PZ12b is a bacterial protein, taken here as the target of a 79-residue minibinder.

Target sequence: MKKLTTTKRFLKHYKKRVSDKDDEIFKYVVDKLLKGGKLERKFRDHQLSGDLREFRECHLKNDLLLIYQAFEDEIRLIDIGSHAQLFR

Starting binder: GSLIEALAAILRRFEARGNPRAIIIFMILVYEIYGDDDDEDEIVSPEDALELFENNSPEIRERILRFMQEADEEEEEEQ

Folding the sequences together gives this model.
Amino acid sequence: MKKLTTTKRFLKHYKKRVSDKDDEIFKYVVDKLLKGGKLERKFRDHQLSGDLREFRECHLKNDLLLIYQAFEDEIRLIDIGSHAQLFR
Amino acid sequence: GSLIEALAAILRRFEARGNPRAIIIFMILVYEIYGDDDDEDEIVSPEDALELFENNSPEIRERILRFMQEADEEEEEEQ
Repeated sequence: MKKLTTTKRFLKHYKKRVSDKDDEIFKYVVDKLLKGGKLERKFRDHQLSGDLREFRECHLKNDLLLIYQAFEDEIRLIDIGSHAQLFR
Repeated sequence: GSLIEALAAILRRFEARGNPRAIIIFMILVYEIYGDDDDEDEIVSPEDALELFENNSPEIRERILRFMQEADEEEEEEQ
């Protein structure tokens, strides 16, 4: 089980952007990442490109994205939100 | 102290049950009270949040602990 960390930005945006309906999918995805598991294809988990290549993105649902980093012993949650919220 | 140890044990139980969201909610509760920090890119951990929890007023500490204890008991009863 990897260690869990976040940015302060993630905590603020989670509170504002994630509804109760998203709780179960968030719990499932992050638990799987912490266990070092691969996400199912429907989550479209991938490395970002260019200047953002140190980050990964997955889709909790069609327009709710989780931006994170995965290290050997740590999952770091960077940000969460819609594409427009994250990439303006 | 003993409150920190009790809360840390609760957080570990949530993690073991596959519920990292409960850990995130705890961190949100703590950092909302102290969340005037300028550095949004700062990386924080549950351990960092436990340290901030310790520095809260006794009333706030008891409310957070009670919330987390009730959530822990409720989840355990659902099993």

The site combined a strand (L4 to T7), a basic and partly aromatic helix (K8 to K15), a second helix (D23 to L34) and nearby R76. The binder covered it mainly with helix 2 and the acidic loop that follows. Below, residues are the binder's unless assigned to the target.

All structures and outcomes were computed from models of the interface, not measured. Each step was compared with the best design so far, called the reference, which was initially the starting binder.

## Step 1

The N19→D/R21→M/I43→L/V44→I variant was predicted to underperform the reference. D19 gained a salt bridge to target K27, but methionine could not reproduce R21's salt bridge to target D23 or its hydrogen bond to target Y14. L43 kept target R76 while losing the strand's T5 and T7. These losses may have outweighed the gain.

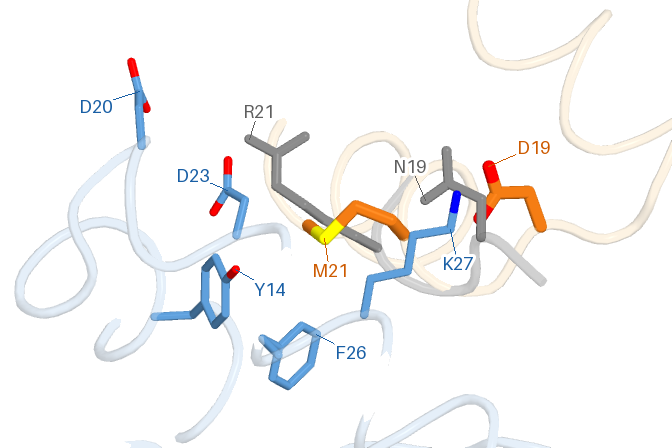
R21→M and N19→D near target Y14, D23, F26 and K27, with old side chains gray, new ones orange and target residues blue. Here and below, any dashes link polar atoms that lie close in one sampled model; the discussion ignores those that don't recur across predictions.

## Step 2

Per the model, N19→D/I24→W/D39→Y/P46→D probably lowered affinity sharply. The variant could not be placed reliably, leaving its contacts unknown. I24 had nestled among target L4, F10, Y14 and F26, where tryptophan was plausibly too bulky.

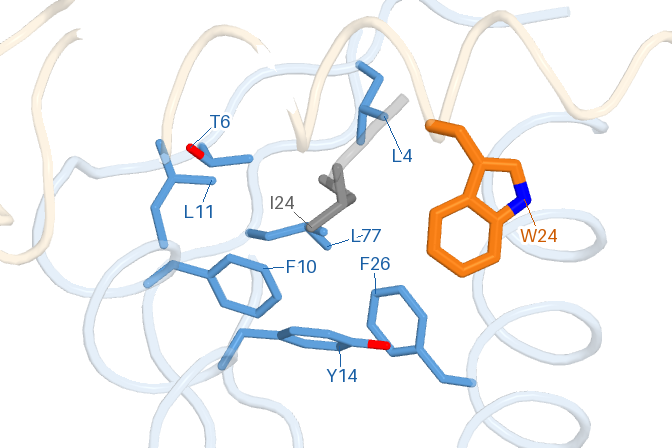
I24→W, overlaid on the reference pose, among target L4, F10, Y14 and F26.

## Step 3

The I23→M/I25→M/E42→Q/E75→D variant looked like a worse binder in the prediction. Q42 retained hydrogen bonding to target K8 but, being neutral, lost the salt bridge. M25 gained contact with target Y14, whereas M23 largely withdrew from target L4.

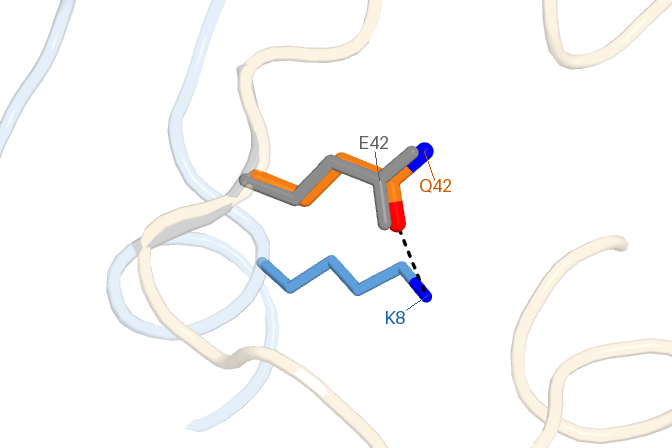
E42→Q beside target K8.

## Step 4

The binder was altered by I25→L/Y31→W/I43→T/P46→F, and its modelled grip loosened greatly. W31 met target K8 and L11 as tyrosine had. The smaller, polar T43 lost target T7, while E15 and I23 left target M1 and L4. These modest changes did not readily explain so large a decline.

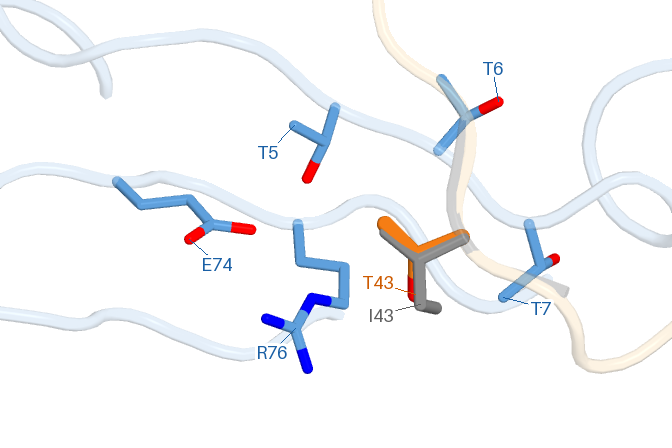
I43→T near target T5, T7 and R76.

## Step 5

Predicted binding of E15→S/N19→L/D37→E/V44→N fell far below the reference's. No dependable arrangement of the complex emerged. V44 had lain against target K8 and formed a backbone hydrogen bond with target T6. Asparagine, which favors extended backbones less than valine does, may have unsettled that pairing.

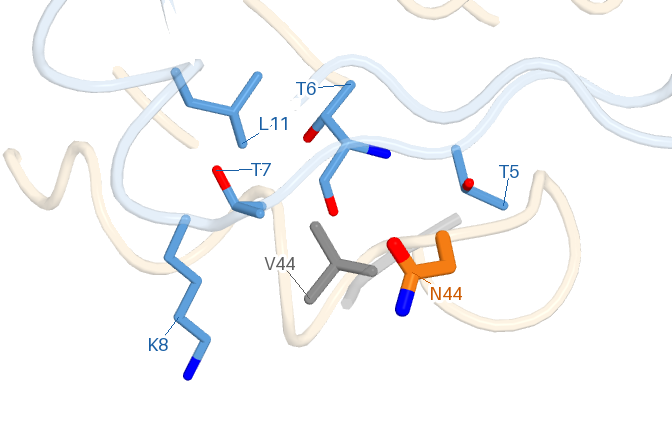
V44→N, overlaid on the reference pose, near target T6, T7 and K8.

## Step 6

I23→K/I28→S/E32→L/E42→S probably reduced affinity greatly, according to the model. K23 lost target L4, and serine was too small to span target L11, Y14 and K15 as I28 had. Removing the acids at 32 and 42 also broke salt bridges to target K15 and K8, so hydrophobic and charged contacts suffered together.

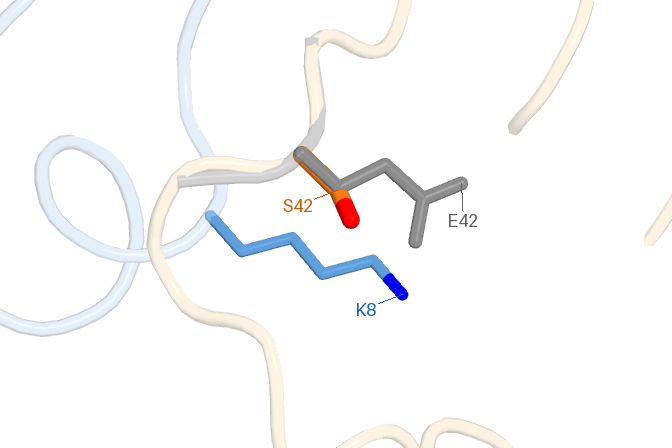
E42→S beside target K8.

## Step 7

The R21→G/I24→V/D39→N/I43→V variant looked like a much weaker binder in the model. Glycine gave up R21's bonds to target Y14 and D23. V24 kept target L4 and F26 but lost F10 and Y14, and V43 lost target T7. Shortening several side chains together may have left the interface underfilled.

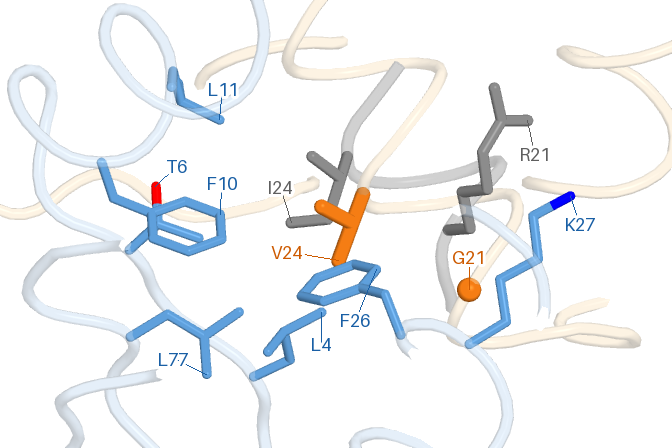
I24→V and R21→G near target L4, F10, F26 and K27.

## Step 8

With P20→L/R21→P/D37→A/I43→R, the predicted grip slackened markedly. L20 preserved proline's contacts with target V30, D31 and L34, but P21 lost arginine's polar bonds. R43 left the strand's threonines and brought a positive charge close to target R76, a likely source of repulsion.

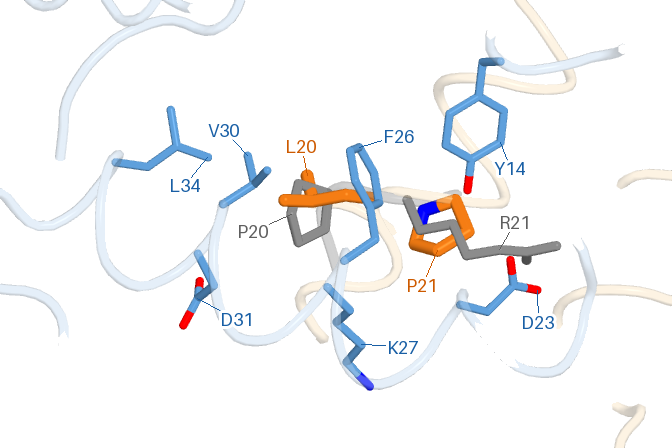
P20→L and R21→P near target D23, F26, K27, V30, D31 and L34.

## Step 9

The I24→Y/D37→V/D39→E/S45→A variant was expected to underperform the reference by a wide margin. Its position on the target was uncertain. As in step 2, a large aromatic ring had replaced I24, again suggesting crowding, although the accompanying replacements could have contributed.

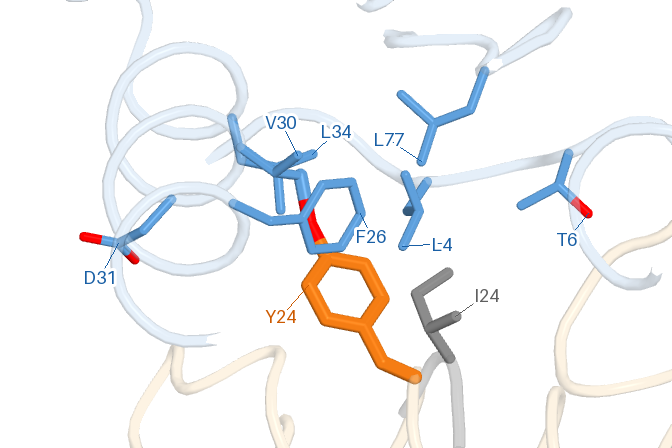
I24→Y near target L4, T6, F26 and V30.

## Step 10

By the calculation, G18→Y/E32→A/E42→Q/S45→R probably cut affinity substantially. Y18 reached target M1 and L34, and R45 met target T5. However, A32 and Q42 forfeited the salt bridges to target K15 and K8, which the added peripheral contacts apparently could not make up for.

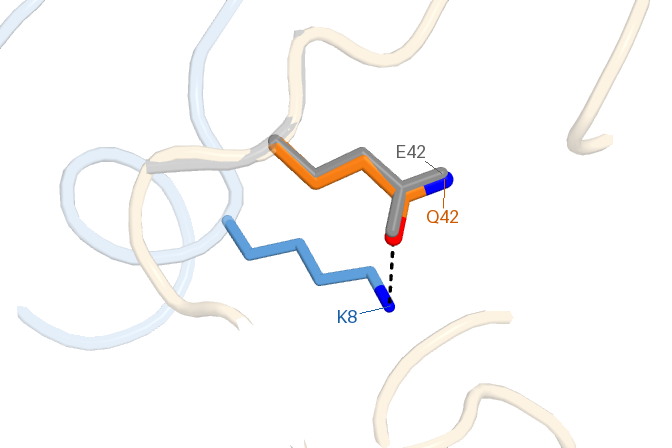
E42→Q next to target K8.

## Step 11

G18→S/N19→L/I24→L/E42→F gave what looked like a far poorer binder in the model. L24 held the target's aromatic cluster but lost target L4, and L19 only grazed target K27. F42 kept the backbone bond to target K8 without pairing with its charge. P20 also slipped away from target D31 and L34.

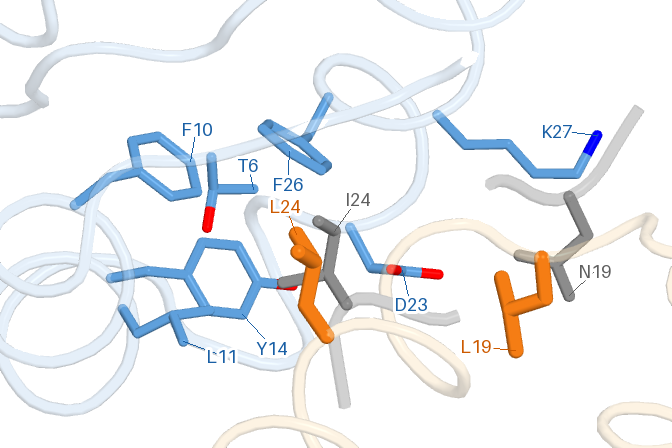
I24→L and N19→L near target F10, Y14, F26 and K27.

## Step 12

The binder was altered by I24→V/I25→T/D36→M/D38→E, and its predicted grip tightened. Neither aspartate had made a lasting target contact. Now M36 laid its flexible, nonpolar side chain against target L11 and K12, E38 hydrogen-bonded to target K8 through a backbone group, and neighboring D37 formed a salt bridge with target K12.

V24 lost target L4 but retained F10, Y14 and F26, while T25 stood clear of the target. The more fully engaged loop probably outweighed small losses, including R21's hydrogen bond to target Y14. This variant became the reference, carrying all four replacements forward.

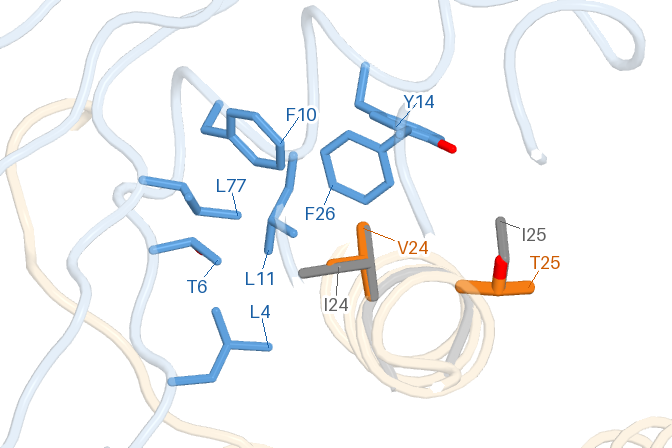
I24→V and I25→T near target L4, F10, Y14 and F26.

## Step 13

The D41→I/E42→M/V44→S/S45→Q variant's computed binding fell well short of the new reference's. The model found no convincing placement. The replacements removed the acids paired with target R9 and K8 and changed the valine bonded to target T6, plausibly undermining the loop's attachment.

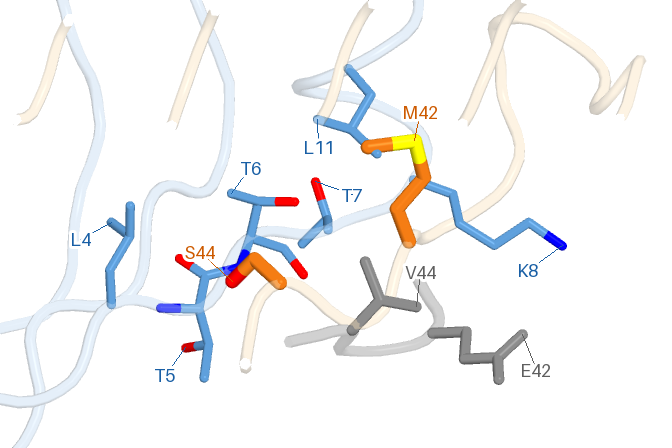
E42→M and V44→S, overlaid on the reference pose, near target T6, T7 and K8.

## Step 14

Per the model, E38→Q/D41→Q/E42→N/E75→F probably weakened affinity severely. Backbone-mediated bonds to target K8 survived at 38 and 42, but salt bridges from 41, 42 and 75 to target R9, K8 and K27 disappeared. Neutral amides seemed poor substitutes for acids against this basic surface.

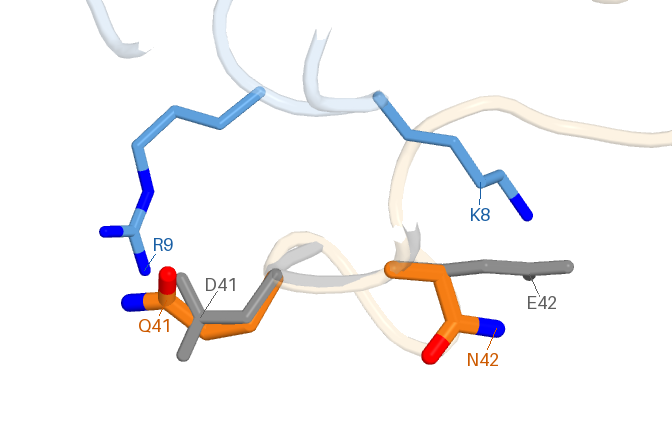
E42→N and D41→Q beside target K8 and R9.

## Step 15

The R21→G/D39→N/I43→V/E75→D variant looked like a better binder in the prediction. V43 maintained contact with target T5 and R76, and N39, like aspartate, merely brushed target K8. G21 and D75 surrendered salt bridges to target D23 and K27, and E78 approached the like-charged target E24, so the contacts did not explain the gain.

The replacements at 21, 39 and 43 had fared badly alongside V24 in step 7, suggesting that their effect depended on the surrounding sequence, perhaps the remodelled loop. This variant became the reference.

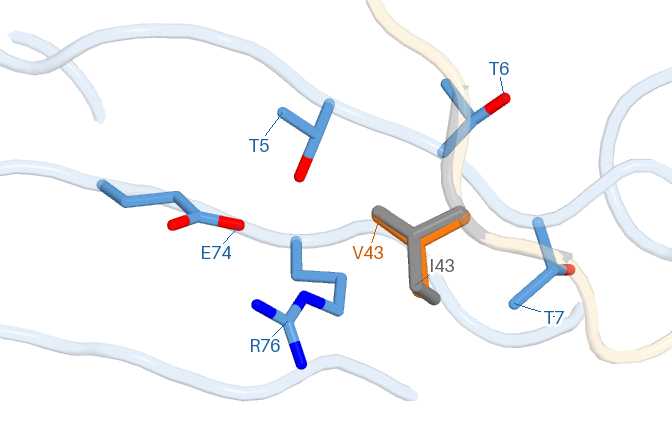
I43→V near target T5, T7 and R76.

## Step 16

After E15→R/G18→M/M36→E/E38→D, the modelled grip was much looser. R15 lost target M1, and M18 found no stable partner. E36 abandoned methionine's contacts with target L11 and K12, the shorter D38 lost the bond to target K8, and D37's salt bridge to target K12 vanished. This undid the loop contacts gained in step 12, supporting their importance without isolating any one.

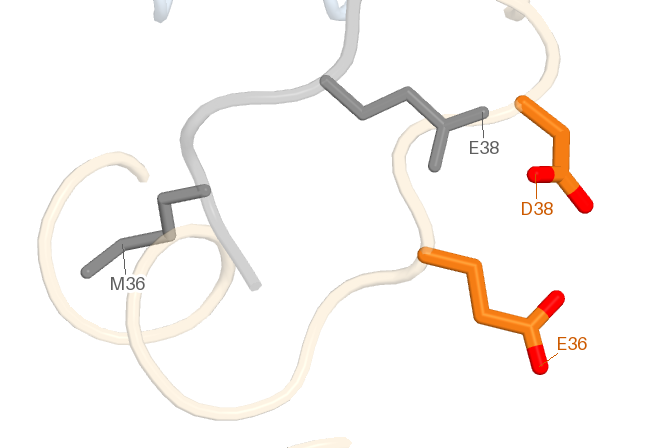
M36→E and E38→D, with the previous binder overlaid on the new pose.

## The final design and the target's preferences

The best design overall came from step 15. It had a confidently modelled interface and was predicted to bind better than the start, from which it differed by R21→G/I24→V/I25→T/D36→M/D38→E/D39→N/I43→V/E75→D.

Final binder: GSLIEALAAILRRFEARGNPGAIVTFMILVYEIYGMDENEDEVVSPEDALELFENNSPEIRERILRFMQEADEEDEEEQ

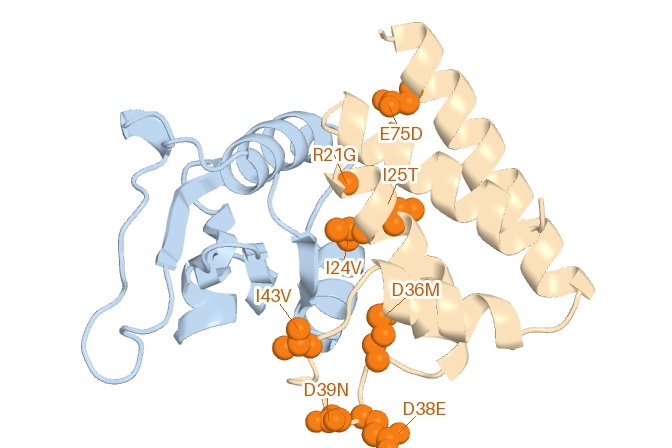
The final complex, with the target pale blue, the binder pale orange and side chains differing from the start shown as orange spheres.

Because replacements always came in groups, preferences at single positions remained inferences. On helix 2, the predictions favored a compact aliphatic residue at 24 against target F10, Y14 and F26, with hydrophobic I23 on target L4 and M27, I28 and Y31 around target L11. In the loop, they favored methionine at 36 against target L11 and K12, glutamate at 38, and β-branched nonpolar residues at 43 and 44 along the target strand.

They also favored acids facing the target's basic helix: E32 for K15, D37 for K12, E40 for R9 and K12, D41 for R9, and E42 for K8. Backbone hydrogen bonds from 40, 42 and 44 held the loop to target K8, R9 and T6. The changes to avoid, on these predictions, were large aromatics at 24, a positive charge at 43, polar residues at 23, 28 or 44, and loss of the negative charge at 32, 41 or 42.